Mutating a minibinder against [ribosomal protein bS18]-alanine N-acetyltransferase

The target was [ribosomal protein bS18]-alanine N-acetyltransferase from Pseudomonadota: MSIVIRALDASALPQVAAGAAQTFRHPWSASAFADSLNSGHCLLGIEVDQQLAGHALFSQVLDEAELQTIAIYPQWQRRGLARQLLQQGIAQLRQQGVVRLLLEVRAGNQAAIPLYESLGFVLDGRRKGYYPAEEGEGVEDALLMSLML

The starting design was a 69-residue minibinder: DDDEELAEVEAQLAEVNALMREMKRKYRYYLKKKNGEEAISYALLAKAIYRKYLRLRRIRRRVLRRMRR

All structures and binding outcomes here were computed predictions, not measurements.

The first variant was L19→A/I59→V, a probable impairment of predicted binding. On binder helix 1, L19 had rested against target S39, which alanine hardly reached. On helix 2, V59 kept the contact with target L62, although binder E8 lost its own. Thinner packing may have been the cost, and the starting sequence remained the working design.

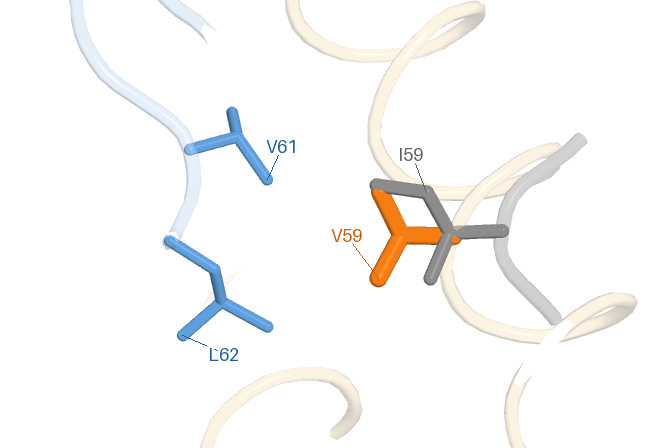
Binder I59→V beside target V61 and L62, with the old side chain in gray, the new one in orange and target residues in blue. Here and below, any dashes link polar atoms that lie close in one sampled model; the text goes by what most predictions agree on, which may be fewer bonds.

With Q12→G/K26→E/E38→L/L45→M applied, binding was predicted to go down sharply. The binder could not be placed reliably, so only the old contacts offered clues. K26 had formed a salt bridge with target D35, which glutamate would tend to repel. E38 had hydrogen bonded to target S29, as a leucine side chain cannot, and L45 had sat against target W28, A32 and S36.

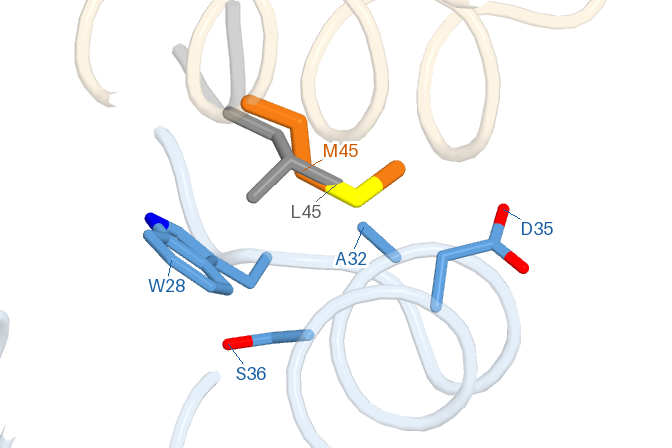
Binder L45→M, overlaid on the earlier design's pose, with target W28, A32, D35 and S36.

Y42→H/K52→V fell far short of the working design in the prediction, with no dependable bound arrangement. Binder Y42 had covered target S31, A32 and D35 while hydrogen bonding to D35 and the S31 backbone, and binder K52 had leaned on target V61. Both replacements were shorter and may have been unable to span those gaps.

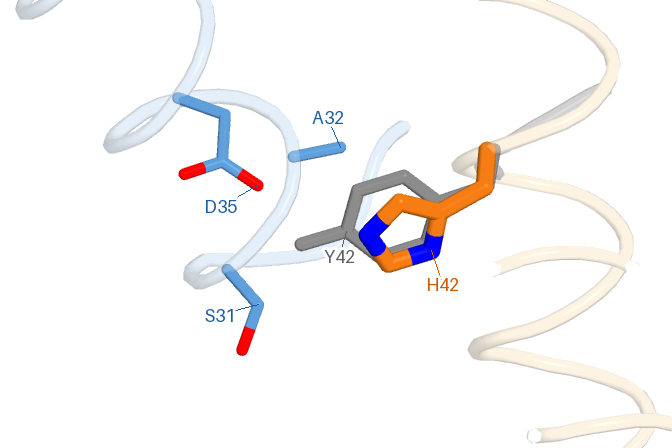
Binder Y42→H, overlaid on the earlier design's pose, with target S31, A32 and D35.

For V9→L/Q12→R/L19→M/L56→H, binding was expected to decrease relative to the working design. Binder L9 gained packing against target L62 as binder E8 lost it, and R12 found no steady partner. M19 and H56 kept the existing contacts with target S39 and V61, respectively. These modest shifts did not clearly explain the decline.

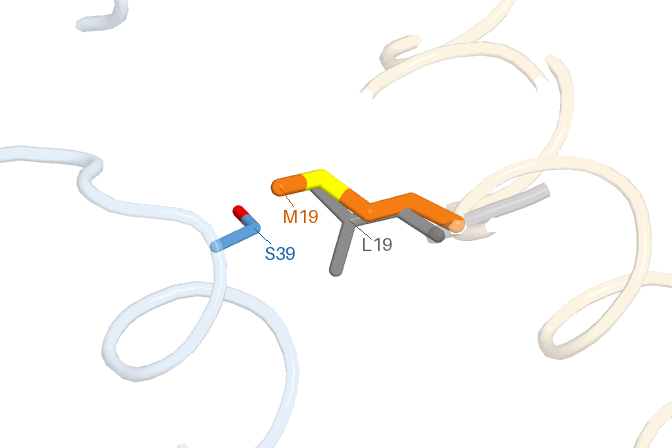
Binder L19→M next to target S39.

E5→K/L56→A came out as a probable large improvement. E5 had made no stable contact, whereas K5 lay against target L62. A56 still touched target V61, and binder Q12 and I59 now packed there too, while binder K52 reached target H41. Some contacts disappeared, including binder L19's with target S39. The smaller alanine may have let the helices settle closer, and lysine may have suited the acidic residues following target L62, but neither mutation was tested alone. This became the working design.

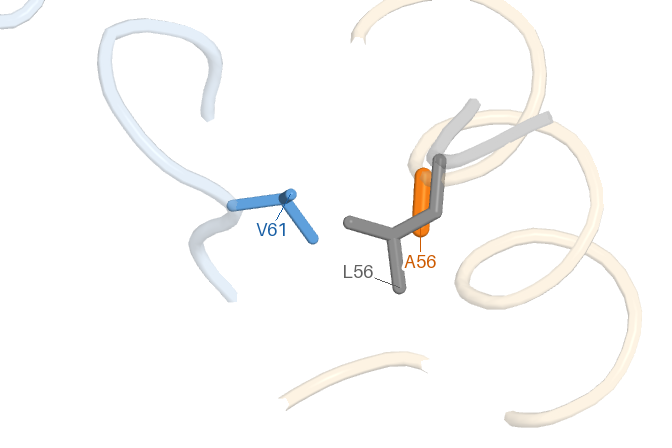
Binder L56→A next to target V61.

When L19→D/K47→M/I59→V/R66→K was added, predicted binding went up. D19 hydrogen bonded to target S39, which leucine had only grazed, and M47 put a nonpolar side chain against target Y130, where lysine had made little contact. V59 retained the packing on target V61, L62 and E64, and position 66 stayed off the interface. Binder Q12 also gained hydrogen bonds to the backbone of target Q60 and L62, though binder R58 lost its salt bridge to target E64. Better matched chemistry at 19 and 47 was a plausible explanation. All four mutations were carried into the working design.

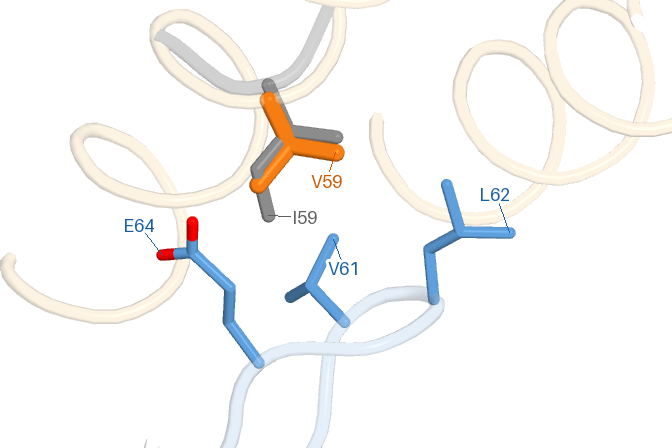
Binder I59→V with target V61, L62 and E64.

R51→N/K52→M was predicted to underperform this new working design and was dropped. R51 had made a salt bridge to target E66 and a hydrogen bond to target Y130, and the short, neutral asparagine kept neither. M52 packed against target S59 and V61 but gave up lysine's hydrogen bonds to target H41 and the S39 backbone. Losing these polar links probably outweighed the new packing.

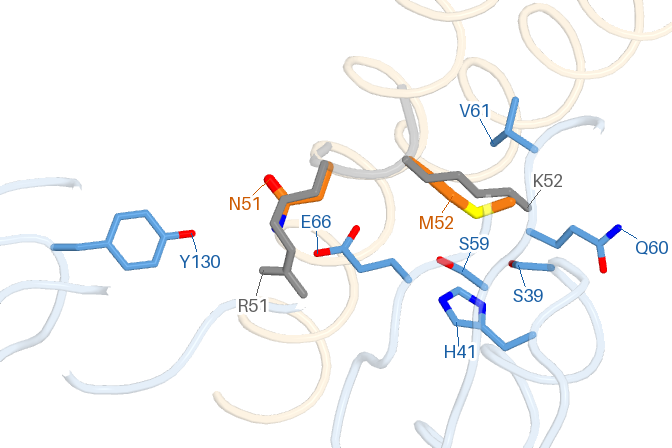
Binder K52→M and R51→N with target S39, H41, S59, V61, E66 and Y130.

With Q12→Y/A48→M/R55→Q/A56→Y, binding was expected to decrease greatly. Y12 lost the hydrogen bonds to the target backbone, and Q55 traded packing on target L102 for hydrogen bonds to target S59 and the E64 backbone. M48 reached beyond target W28 to H41, L57 and Q68, while Y56 stayed on target V61. Despite the new contacts, bulk in place of two alanines may have wedged the surfaces apart.

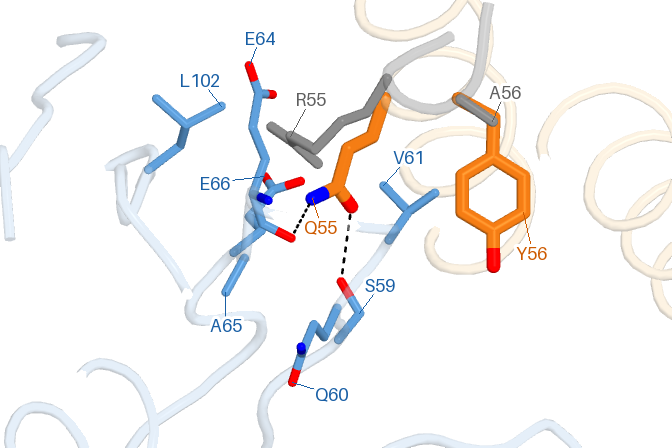
Binder R55→Q and A56→Y with target S59, V61, E64, E66 and L102.

Q12→R/D19→E/S41→A/A56→V was a probable severe impairment. The new side chains all touched the target, but hydrogen bonds vanished: from position 12 to the target Q60 and L62 backbone, from 19 to target S39, and from 41 to the target P27 and S29 backbone. V56 remained on target V61. Packing alone apparently made a poor substitute for well-placed polar groups.

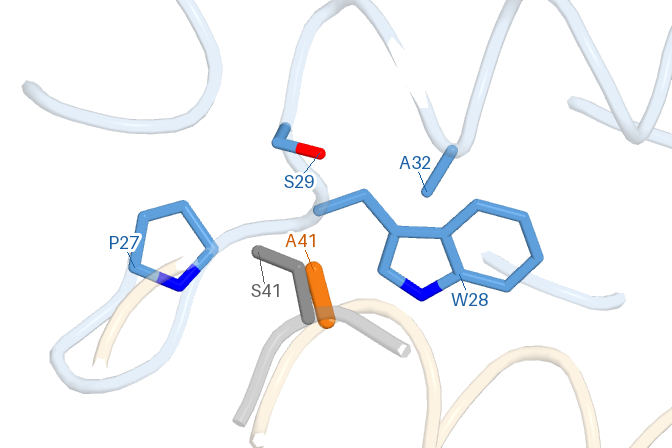
Binder S41→A with target P27, W28, S29 and A32.

Applying K5→L/E38→Y/S41→F/R55→K sent predicted binding far down, and no trustworthy complex emerged. The small binder S41 had bonded to the backbone on either side of target W28, and binder E38 had bonded to target S29 and S31. Two aromatic rings might have crowded that loop, although the changes at 5 and 55 could also have contributed.

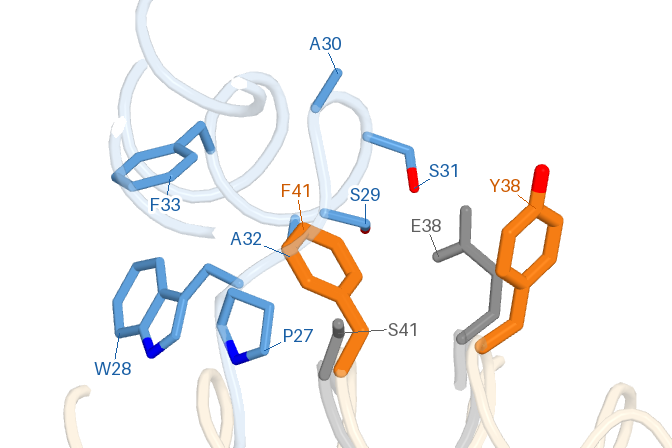
Binder S41→F and E38→Y, overlaid on the earlier design's pose, with target residues P27 through F33.

L44→V/L45→H/K52→G/V59→T badly underperformed the working design in the modelling, which left its placement uncertain. The two leucines had both packed against target W28, so shortening one and making the other polar probably weakened that hydrophobic patch. Glycine at 52 also removed the side chain that had bonded to target S39 and H41, and may have loosened the helix.

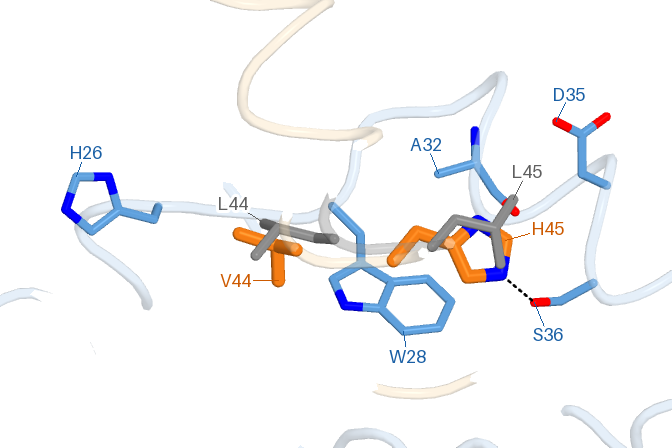
Binder L45→H and L44→V with target H26, W28, A32, D35 and S36.

Once L45→H/A48→M/R62→Y/V63→I was in place, expected binding fell far below that of the working design. H45 kept leucine's partners and added a hydrogen bond to the target A32 backbone, and M48 again reached target H41 and Q68. However, binder Y62 lost arginine's salt bridges to target D63 and E64, while binder I63 remained peripheral. The lost charge pairing, crowding near target W28, or both could have been responsible.

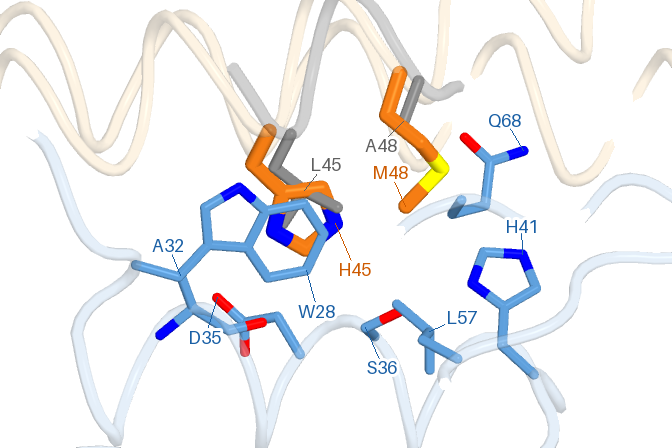
Binder L45→H and A48→M with target W28, A32, S36, H41 and Q68.

L44→A/K52→Y amounted to a probable large impairment. A44 still touched target W28 but no longer target H26. Y52 packed against target H41, S59 and V61 and bonded to the Q60 backbone, replacing lysine's bonds to target S39 and H41. Binder S41 and M47 also lost their packing on target W28 and Y130, respectively, suggesting a wider shift in how helix 2 sat.

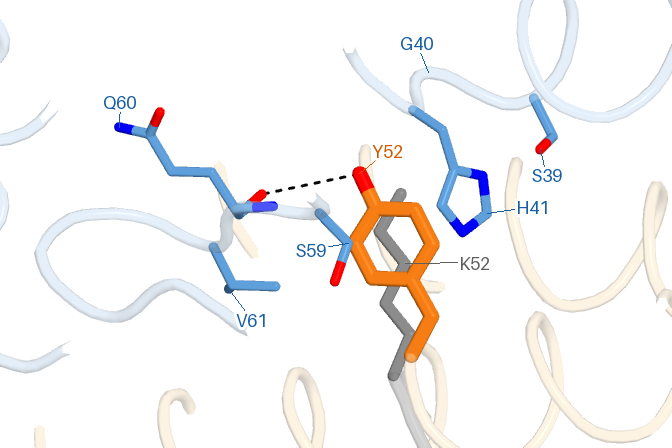
Binder K52→Y with target S39, H41, S59, Q60 and V61.

With E38→Y/S41→L/L45→I/V59→R, computed binding dropped steeply and the binder found no convincing position. Leucine at 41 removed the hydroxyl that had held the backbone of the target loop, and tyrosine at 38 replaced a partner of target S29 and S31. Isoleucine's different branching may have fitted target W28 poorly, and arginine put a charge where valine had met target V61 and L62. No single cause could be isolated.

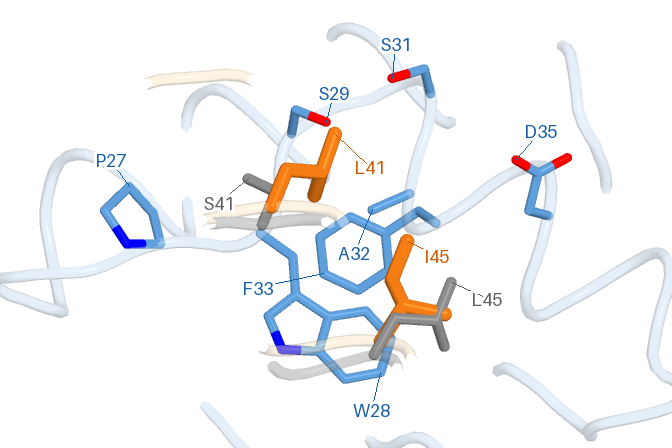
Binder S41→L and L45→I, overlaid on the earlier design's pose, with target P27, W28, S29, A32 and D35.

Q12→M/Y42→R/K52→R/V59→I was predicted to trail the working design by a wide margin. R42 formed a salt bridge with target D35 but lost the ring's packing across target S31, A32 and D35. M12 could not make glutamine's hydrogen bonds, R52 lost the one to target H41, and I59 no longer packed on target L62. A new charge pair seemingly did not make up for the poorer fit.

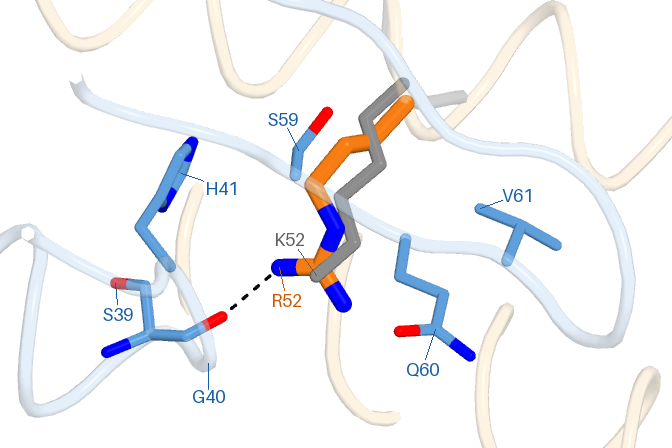
Binder K52→R with target S39, H41, S59 and V61.

For E38→D/S41→H/Y42→L/L45→F, binding was expected to decrease heavily. D38 and L42 had no lasting contact with the target, and binder H41 lay against target S29 without serine's backbone bonds. F45 still reached target W28 and A32, but binder L44 came off that tryptophan. The likely problem was the dismantled hydrogen bond network along target P27 to D35.

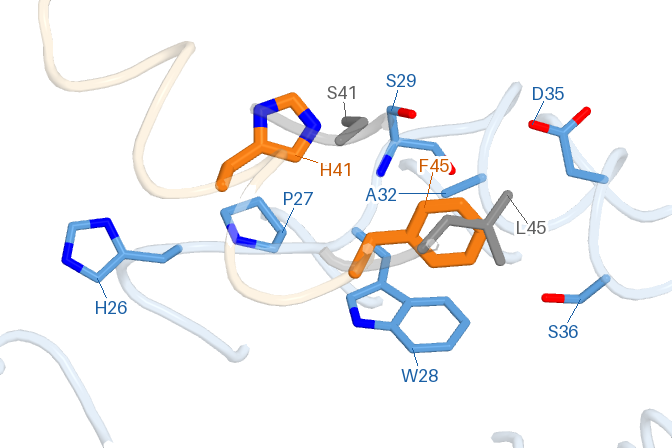
Binder L45→F and S41→H with target P27, W28, S29, A32 and D35.

L44→N/R62→M was a probable impairment. N44 kept target W28 but lost target H26, as alanine had. Binder M62 gave up the salt bridges to target D63 and E64, although binder R58 regained its bridge to target E64, which may have cushioned the loss.

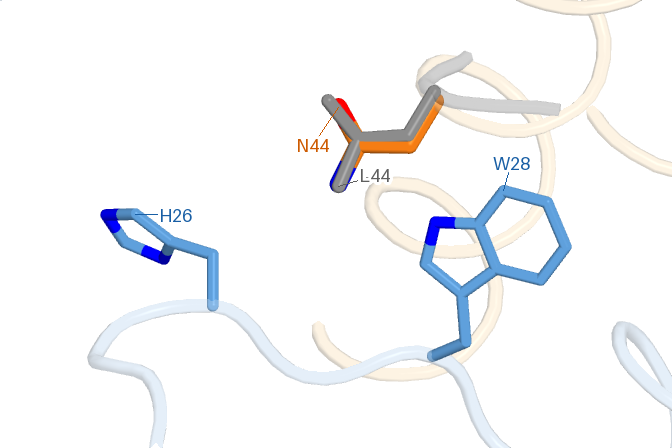
Binder L44→N with target H26 and W28.

When Y42→L/V63→T was applied, modelled binding went far down, with no reliable docked structure. Binder V63 had only brushed target L62, whereas binder Y42 had supplied both packing and hydrogen bonds at target S31 and D35. Losing the tyrosine was therefore the likelier cause, consistent with the poor showing of every other variant that replaced it.

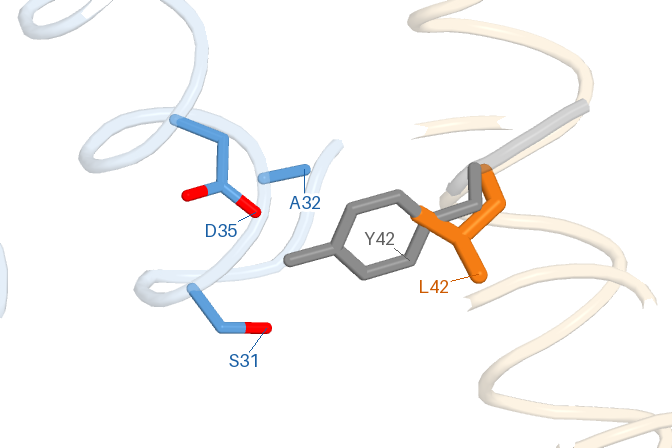
Binder Y42→L, overlaid on the earlier design's pose, with target S31, A32 and D35.

M23→F/S41→G/L45→S/R55→Q was predicted to perform much worse than the working design. F23 lost methionine's contact with target D35, G41 made none of serine's hydrogen bonds, and S45 no longer reached target S36. Q55 again bonded to target S59 and the E64 backbone while leaving target L102. Together with the earlier variants, this suggested that shrinking positions 41 and 45 was no more helpful than enlarging them.

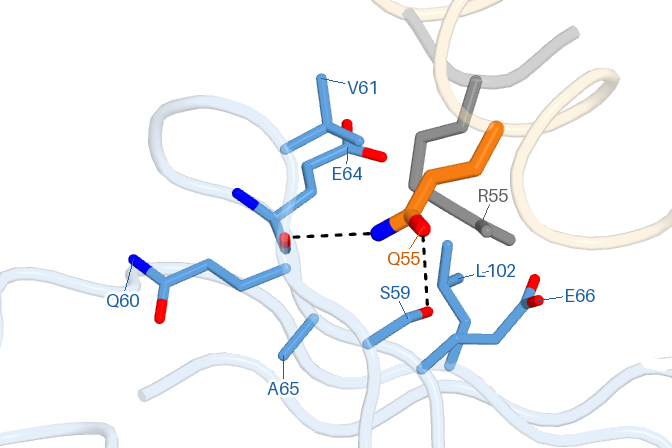
Binder R55→Q with target S59, V61, E64, E66 and L102.

The best design overall carried E5→K/L19→D/K47→M/L56→A/I59→V/R66→K. It had a confidently modelled interface and was predicted to bind far better than the start: DDDEKLAEVEAQLAEVNADMREMKRKYRYYLKKKNGEEAISYALLAMAIYRKYLRARRVRRRVLRKMRR

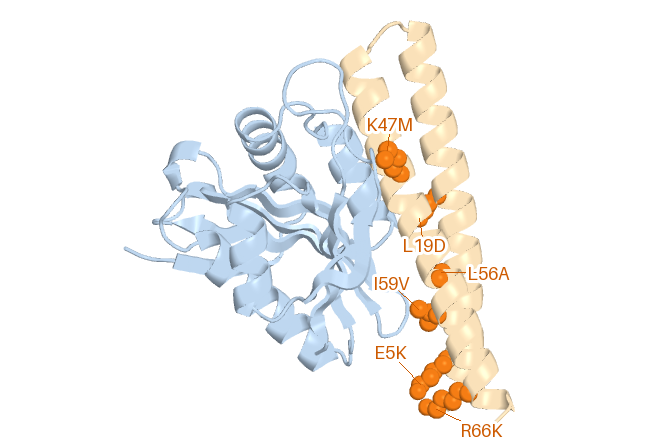
The whole final complex, with the target in pale blue, the binder in pale orange and side chains that differ from the start as orange spheres.

Because mutations always came in groups, the preferences at single positions remained inferences. Along target H26 to S36, the predictions favored hydrophobic packing edged with hydrogen bonds. That meant binder leucines at 44 and 45 and a small alanine at 48 against target W28, serine at 41 for the loop backbone, glutamate at 38 for target S29 and S31, and tyrosine at 42 across target S31, A32 and D35. Binder M23 and K26 added packing and a salt bridge at that aspartate.

Around target V61 and L62, they favored compact nonpolar side chains, binder A56 and V59, with binder K5 alongside and binder Q12 bonding to the target backbone. Long basic residues suited the rest: binder R51 for target E66, K52 for target S39 and H41, R55 along target E64 and L102, and R62 for target D63 and E64. A short hydrogen bond acceptor at 19, facing target S39, and methionine at 47, facing target Y130, completed the preferred surface.

The predictions disfavored variants that added bulk at binder 41, 48 or 56, replaced binder Y42, L44 or L45, or removed the polar groups at 12, 51, 52 and 62, even when the replacements made new contacts of their own.